Student: The target is an aldehyde-activating protein from an Alphaproteobacteria bacterium, possibly one domain of it: MPQLSGSCHCGQVHVAIRTNVEPAAIVLRECQCGFCRRHGAKTFADPAGEASISGTERLTRYRFGQATADFLLCSRCGVYVAAVIEHESRHFATINAAGLQIPLLATRSATPVSYEGEDAEARRQRRLDRWMPVVLNEDRGAARA

The starting design is a 63-residue minibinder: QPFELFVKLLKKGYSPRYVVVYVVREVAEEKGISRYEAFKEIMEELKRENPEFYEKFKRYYLQ

Predicted complex (target, then binder):
């Protein structure tokens, strides 16, 4: 299966995705919350896929509301990269394909979604069910590559 | 057994996409492999042993 990849605007944070979903069949999600709308976020997660994020030492971790996930922004250019949760020493993410300008996904349609009224437990379970396993890598020497 | 679990949960009326994700997660946990690898193994097994359900599994995954 082809590997999908993208980066923040300044290039110091990079994301790679492996998915069994054909790129042409992918539909992004457009969360209607204030944070996601301000960033123009259109996200992708394949619970049966895998992703890696490199350059994580150059991310700002932002939490708001119930503080149930880390929202990762490039510390230099401000691009919203991904949201991440941790469960049993594993990480799961939804990837902001729009912010990363991932080829083949940048032109895909997005389905508006709202999670208003969801309590913290339901929100956590939904993310564990739907978000994508992810590996977070520091990239101390590769920032200039 | 992925096929048996898949059929069992569908007969119980669970939503098709939930069933697909659940089966993938269970196989990955049981075998100690990634979900990406588990999905491929399930698809290969279904394609060989139960082609009609292979097509259903693939379709439901895209829902």
């Amino acid at each position: 299966m082809p590997q999908l990849s993208g980066s923040c605007h300044c290039g110091q944070v990079h994301v790679a995705i492996r998915t069994n979903v054909e790129p042409a069949a992918i539909v992004l999600r457009e969360c209607q919350c204030g944070f996601c709308r301000r960033h123009g976020a259109k996200t992708f997660a394949d619970p049966a896929g895998e992703a890696s994020i490199s350059g994580t030492e150059r991310l700002t971790r932002y939490r708001f509301g119930q503080a149930t996930a880390d929202f990762l922004l490039c510390s230099r250019c401000g691009v919203y990269v991904a949201a991440v949760i941790e469960h049993e020493s594993r990480h799961f993410a939804t990837i902001n394909a729009a912010g990363l300008q991932i080829p083949l996904l940048a032109t895909r349609s997005a389905t508006p979604v709202s999670y208003e009224g969801e309590d913290a437990e339901a929100r956590r379970q939904r993310r564990l069910d739907r978000w994508m396993p992810v590996v977070l890598n520091e990239d101390r020497g590769a920032a200039r590559a | 057994q992925p096929f048996e679990l898949f059929v069992k949960l569908l007969k119980k009326g669970y939503s098709p996409r939930y069933v697909v994700v659940y089966v993938v997660r269970e196989v990955a946990e049981e075998k100690g492999i990634s979900r990406y690898e588990a999905f491929k193994e399930i698809m290969e097994e279904l394609k060989r042993e139960n082609p009609e359900f292979y097509e259903k599994f693939k379709r439901y995954y895209l829902q």

How does it sit?

Tutor: The structures and binding effects here are all computed, so treat them as plausible estimates rather than measurements. On binder helix 2, Val21 and Val24 rest against target Pro47 and Ala48, while Arg25 and Glu29 form salt bridges with target Asp129 and Arg90. Helix 3 sets Arg35, Tyr36 and Phe39 against the region around target Asn20 and Ala48. On helix 4, Tyr61 and Leu62 meet the target's own Val21.

Student: What does the first round, Val24Phe/Tyr36Ile/Tyr61Gly, do to the binder?

Tutor: It is predicted to be harmful. Tyr36 lies along target Arg18, Thr19 and Asn20, and Tyr61 hydrogen-bonds to target Asp46. The variant cannot be placed reliably, perhaps because both rings are gone, though the bulkier Phe24 may contribute.

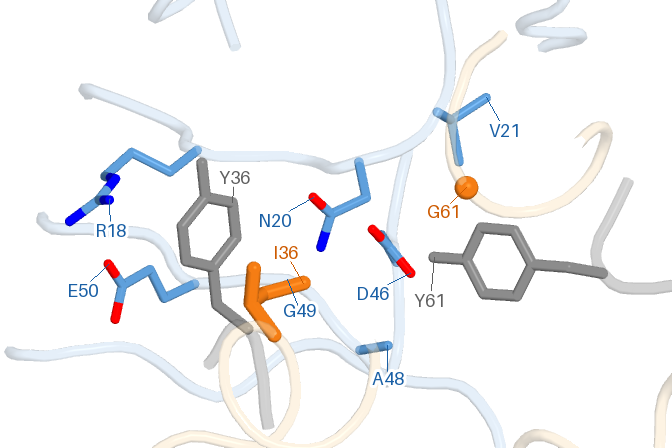
Tyr36Ile/Tyr61Gly is overlaid on the parent pose near target Asn20 and Asp46, with old side chains gray, new ones orange and target residues blue. The close-ups each come from a single predicted structure, whose polar contacts are dashed; the description keeps to bonds found in a majority of the models.

Student: And Glu29Ser/Tyr36Gln/Tyr61Phe?

Tutor: Predicted affinity falls, and the pose is uncertain. The charge facing target Arg90, the ring at 36 and the hydroxyl at 61 disappear together, so any could be responsible.

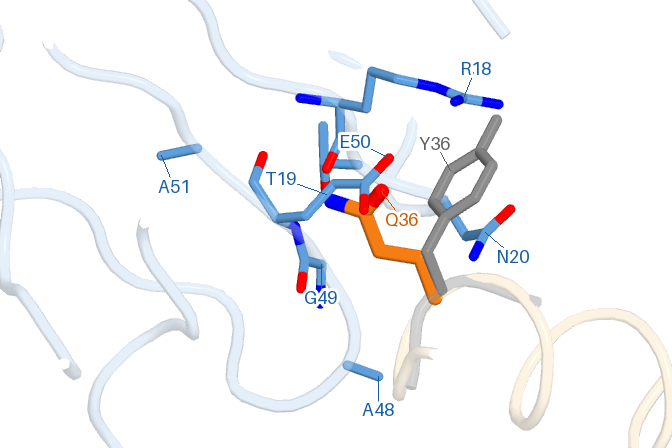
Tyr36Gln is overlaid on the parent pose beside target Arg18, Thr19 and Asn20.

Student: What about Arg25Leu/Tyr36Phe?

Tutor: That is computed to be unfavorable, with no dependable placement. Phenylalanine keeps the ring, but leucine cannot form a salt bridge with target Asp129, which may be the greater loss.

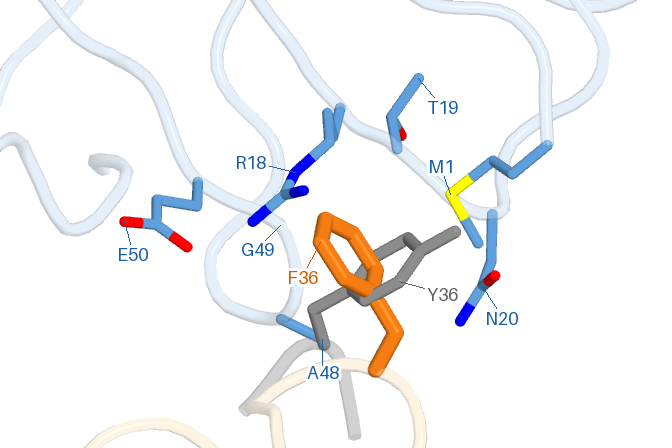
Tyr36Phe appears with target Arg18, Asn20 and Ala48.

Student: How does Ser34Lys/Tyr61Phe fare?

Tutor: Predicted affinity falls. Ser34 only grazes target Glu50, whereas Tyr61 hydrogen-bonds to target Asp46. The missing hydroxyl is a natural suspect, but no clear pose confirms it.

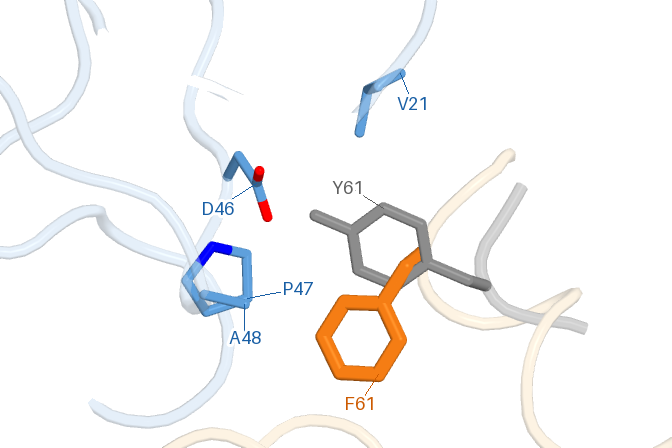
Tyr61Phe is shown near target Val21 and Asp46.

Student: And Arg25Met/Tyr61Phe?

Tutor: It is predicted to be harmful, and the docking is unresolved. Both replacements keep similar bulk but remove polar partners for target Asp129 and Asp46, suggesting that shape is not enough.

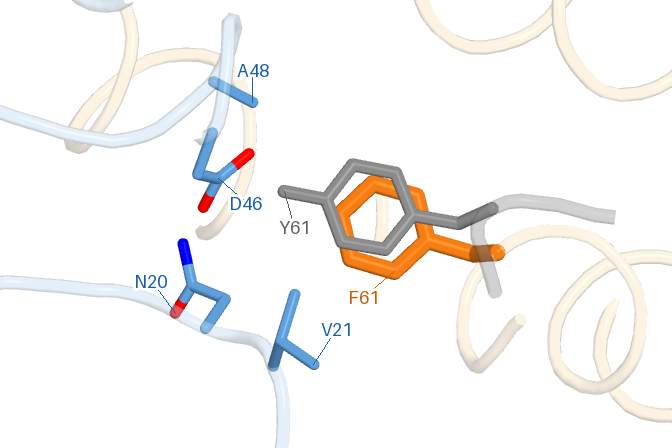
Tyr61Phe is laid onto the parent pose near target Asp46 and Ala48.

Student: What happens with Glu29Asn/Lys40Gly/Leu62Arg?

Tutor: The combination is predicted to be harmless, with no clear gain, so the parent sequence stays. The bridge to target Arg90 goes, as does a faint contact with Asn20. Binder position 62 trades packing against target Val21 and Ala25 for a salt bridge with Glu22, which may compensate.

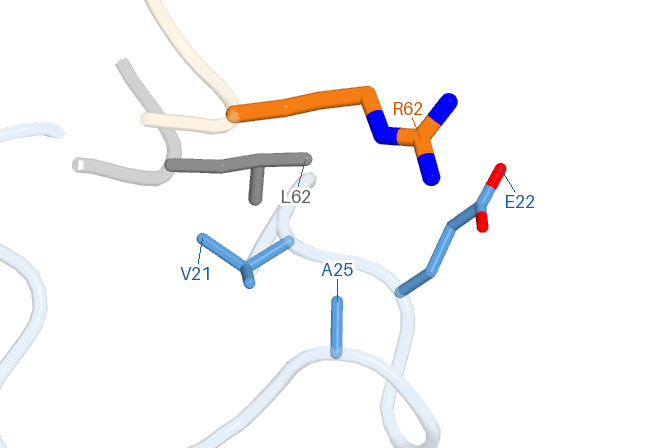
Leu62Arg appears beside target Val21, Glu22 and Ala25.

Student: What about Tyr36Trp/Lys40Gln?

Tutor: Predicted affinity falls, and the new contacts are uncertain. Lys40 only brushes target Asn20, so tryptophan may be too large for the spot where Tyr36's backbone hydrogen-bonds to target Asn20 and Ala48.

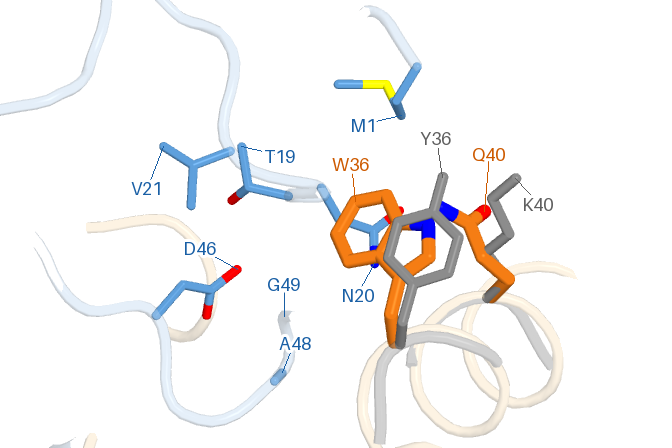
Tyr36Trp/Lys40Gln is overlaid on the parent pose near target Asn20 and Ala48.

Student: And Arg17Tyr/Tyr36Trp/Phe39Leu?

Tutor: This round is computed to be unfavorable, without a settled pose. Removing Arg17 should ease repulsion from target Arg29, but altering both rings against target Asn20 may outweigh that.

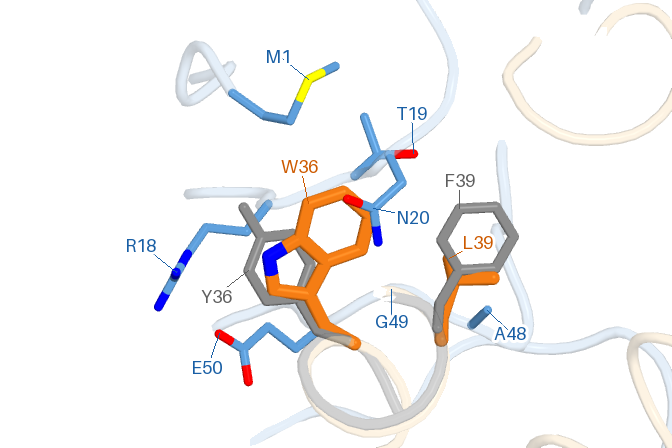
Tyr36Trp/Phe39Leu is laid onto the parent pose beside target Thr19, Asn20 and Ala48.

Student: What does Lys58Tyr/Leu62Thr do?

Tutor: Predicted affinity rises, and this becomes the parent sequence. Lys58 has no lasting contact, but Tyr58 hydrogen-bonds to the backbone of target Glu22. The smaller Thr62 keeps target Val21 and releases Ala25. Meanwhile binder Val24 leaves target Ala48, and Tyr61 gains a hydrogen bond to that residue's backbone. The new bonds plausibly explain the gain, though neither replacement is tested alone.

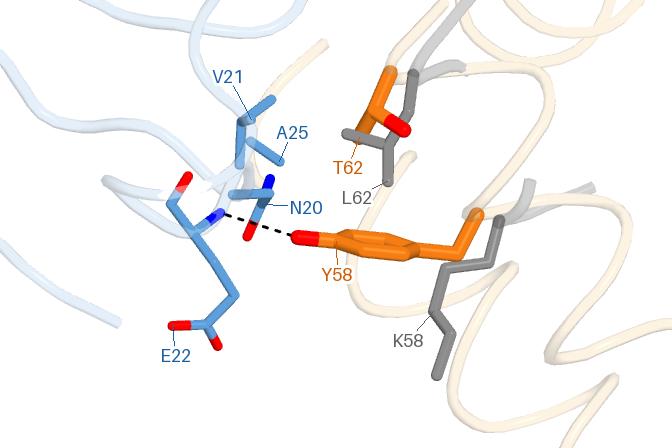
Lys58Tyr/Leu62Thr is shown with target Val21, Glu22 and Ala25.

Student: From that parent, what about Arg25His/Tyr61Lys?

Tutor: Predicted affinity falls sharply, leaving no trustworthy pose. Histidine, short and mostly neutral, is probably a poor partner for target Asp129. Lysine could complement target Asp46, but lacks the ring that packs against target Val21 and Ala48.

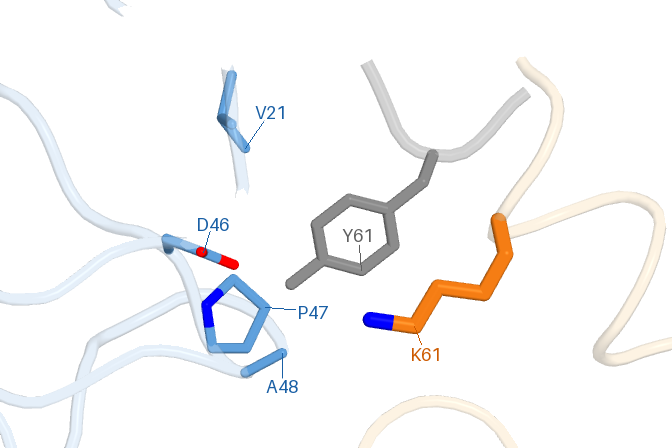
Tyr61Lys appears near target Val21, Asp46 and Ala48.

Student: And Glu29Arg/Tyr36Trp?

Tutor: It is predicted to be very harmful, and the placement is unclear. Glu29 has no stable contact in this parent, so suspicion falls on tryptophan's fit along target Arg18 to Asn20.

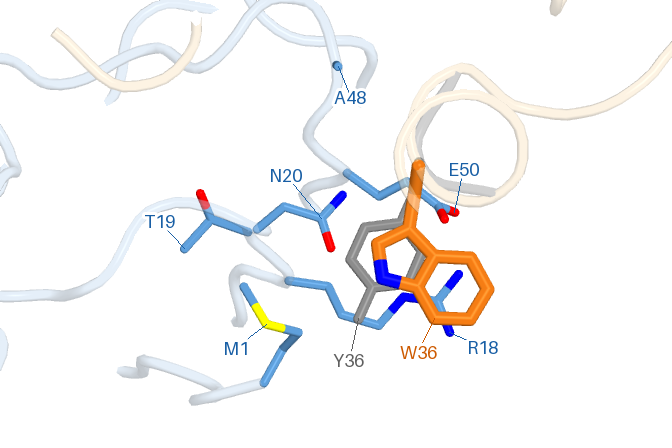
Tyr36Trp is overlaid on the parent pose by target Arg18, Thr19 and Asn20.

Student: How about Arg25Lys/Arg35Phe/Tyr54Ala?

Tutor: That is computed to be strongly unfavorable, with no reliable docking. Arg35 lies against target Ala48 and Pro133 and hydrogen-bonds to the backbone of Pro47, which a phenylalanine side chain cannot do. Lys25 preserves the charge, while losing Tyr54, which has no steady target partner, might disturb the fold.

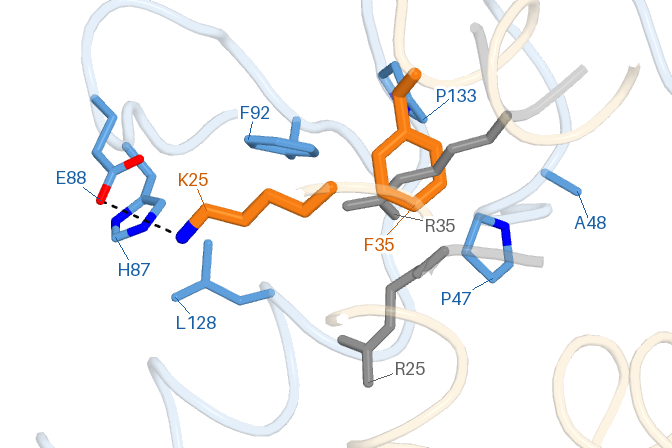
Arg25Lys/Arg35Phe is shown with target Pro47, Leu128 and Pro133.

Student: And Tyr36Gln/Phe39Gly?

Tutor: Predicted affinity falls steeply, and no convincing pose emerges. Both rings against target Asn20 vanish, and glycine may also loosen helix 3.

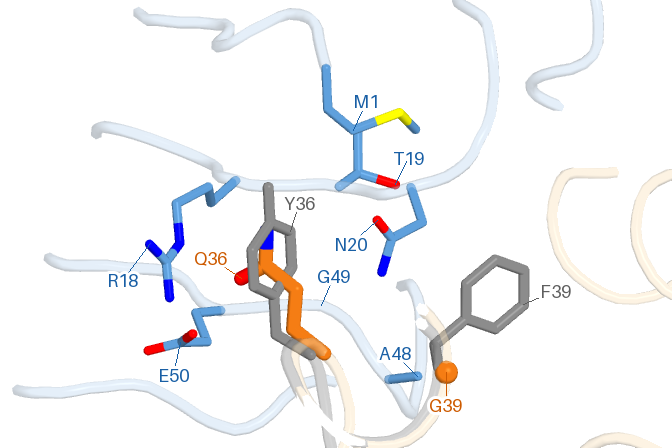
Tyr36Gln/Phe39Gly is laid onto the parent pose near target Asn20 and Ala48.

Student: What about Lys40Arg/Tyr58Ile?

Tutor: The pair is predicted to be harmful. Lys40 only skims target Met1 and Asn20, while isoleucine cannot reproduce Tyr58's hydrogen bond to target Glu22. That is the likelier cause, though the pose is uncertain.

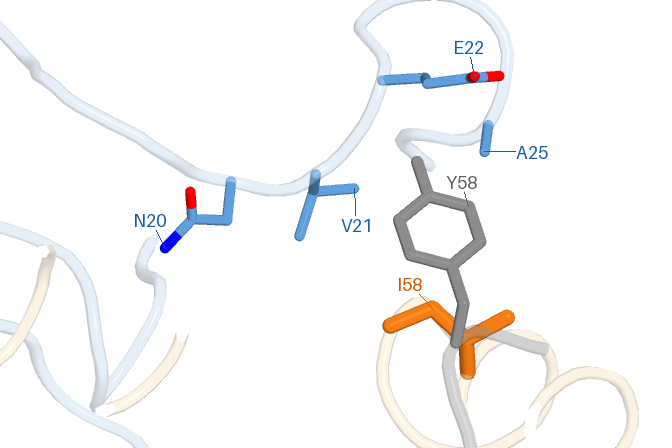
Tyr58Ile appears beside target Val21 and Glu22.

Student: And Val7Ile/Tyr36Trp?

Tutor: It is computed to be highly unfavorable, again without a clear placement. Val7 makes no regular target contact and changes only modestly, strengthening the inference that tryptophan fits poorly beside target Asn20.

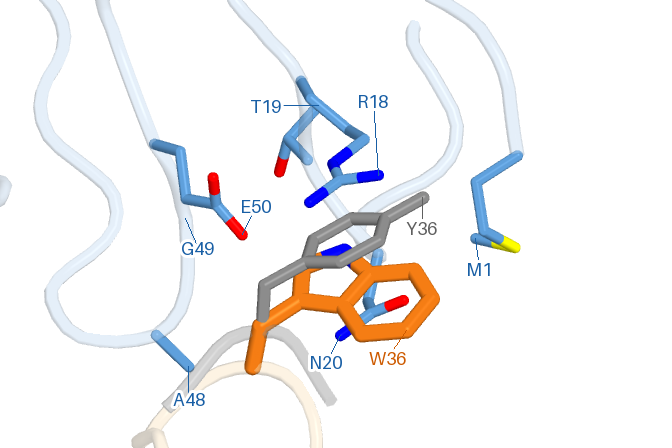
Tyr36Trp is shown with target Arg18, Asn20 and Glu50.

Student: What does Arg25Lys/Tyr36Phe do?

Tutor: It is predicted to be helpful, and both replacements join the parent sequence. Lys25 keeps the bridge to target Asp129, and Phe36 keeps tyrosine's packing and backbone hydrogen bonds, so the contacts don't explain the gain. They do suggest that the hydroxyl is dispensable, and that Arg25Leu/Tyr36Phe suffers from its leucine, although the parents differ.

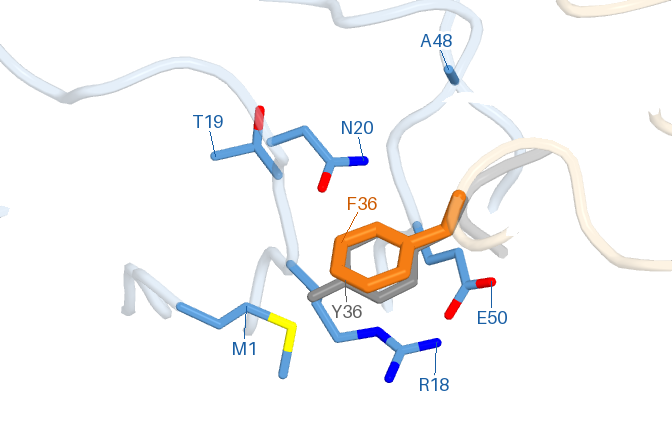
Tyr36Phe appears alongside target Arg18, Thr19, Asn20 and Ala48.

Student: And Arg17Phe/Phe57Val/Tyr60Ala?

Tutor: Predicted affinity rises greatly, making this the parent sequence. Arg17 scarcely reaches target Pro47, whereas Phe17 packs against both Pro47 and Arg130. A neutral ring plausibly suits a proline and an arginine better than another positive charge does. Binder Tyr18 and Arg35 pick up packing with target Asp129 and Pro133, respectively, while Phe36 loses target Glu50. Positions 57 and 60 have no steady target contact before or after, but may contribute indirectly.

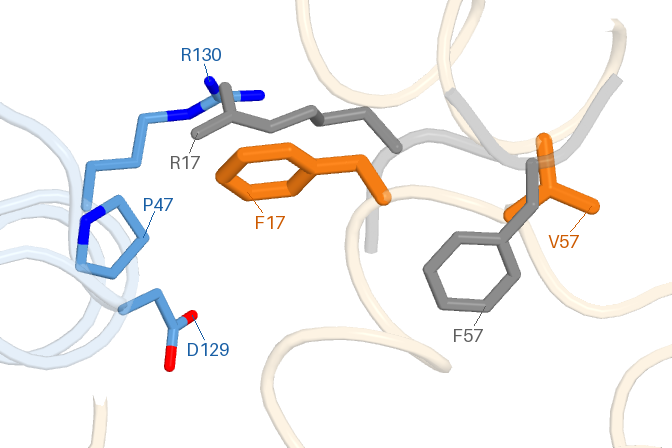
Arg17Phe/Phe57Val is shown with target Pro47, Asp129 and Arg130.

Student: What about Lys11Arg/Ile42Val?

Tutor: Predicted affinity falls. Neither position engages the target in either version, and binder Lys40 even gains packing with target Asn20, so the contacts offer no explanation.

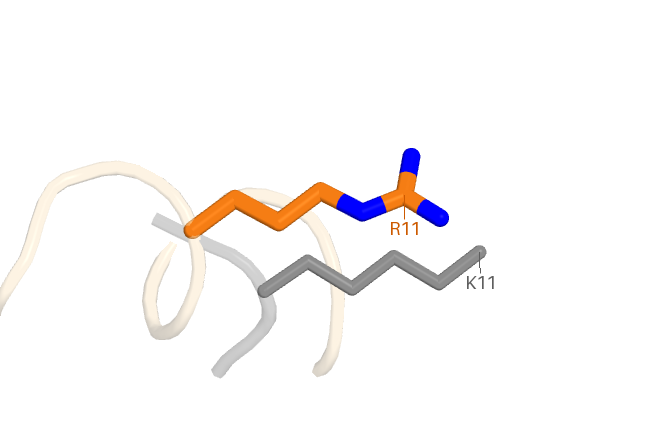
Lys11Arg is shown with no target residue close enough to draw.

Student: And Glu29Arg/Arg48Lys?

Tutor: Predicted affinity is essentially unchanged, and the parent sequence stays. Neither the old nor the new side chains hold a target contact. Tolerance of Arg29 here further implicates tryptophan in Glu29Arg/Tyr36Trp.

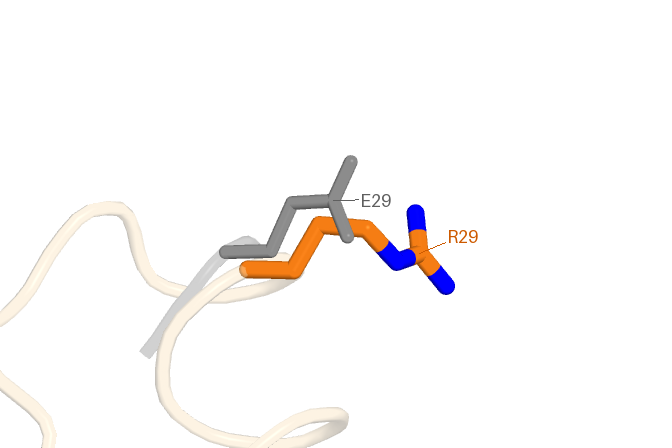
Glu29Arg appears with no target residue in drawing range.

Student: Which design comes out best overall?

Tutor: The one carrying Arg17Phe/Arg25Lys/Tyr36Phe/Phe57Val/Lys58Tyr/Tyr60Ala/Leu62Thr: QPFELFVKLLKKGYSPFYVVVYVVKEVAEEKGISRFEAFKEIMEELKRENPEFYEKVYRAYTQ

Its predicted affinity is far above the start's, and its interface is modelled with confidence. In this complex, Lys25 hydrogen-bonds to the backbone of target Leu128 instead of bridging to Asp129.

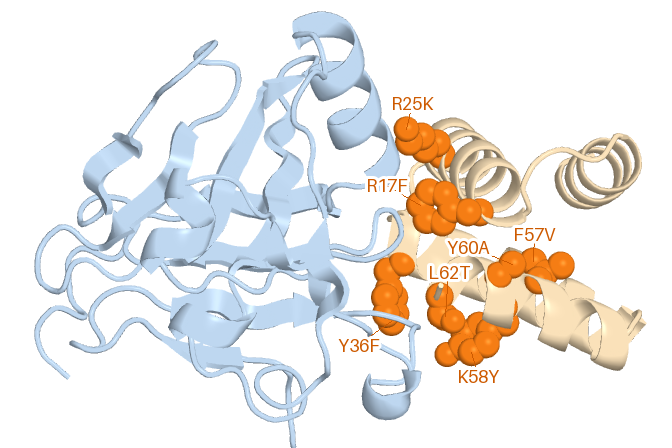
The whole final complex shows the target in pale blue and the binder in pale orange, with side chains that differ from the start as orange spheres.

Student: So what does this target want from a binder?

Tutor: The predictions favor aromatic rings against its loops, supported by hydrogen bonds. Binder Phe36 covers target Arg18 to Asn20, Phe39 meets target Asn20 and Ala48, and Phe17 lies against target Pro47 and Arg130. Tyrosine is favored where a hydroxyl can find a partner: at 58 for the backbone of target Glu22, and at 61 for target Asp46 and the backbone of Ala48.

They also favor long, positive hydrogen-bond donors at binder positions 25 and 35, with Tyr18, Val21 and Thr62 adding packing, while position 29 appears tolerant. They argue against tryptophan or nonaromatic residues at 36, uncharged residues at 25, smaller ones at 39, and giving up Arg35, Tyr58 or Tyr61. Since every round combines replacements, each of these preferences remains an inference.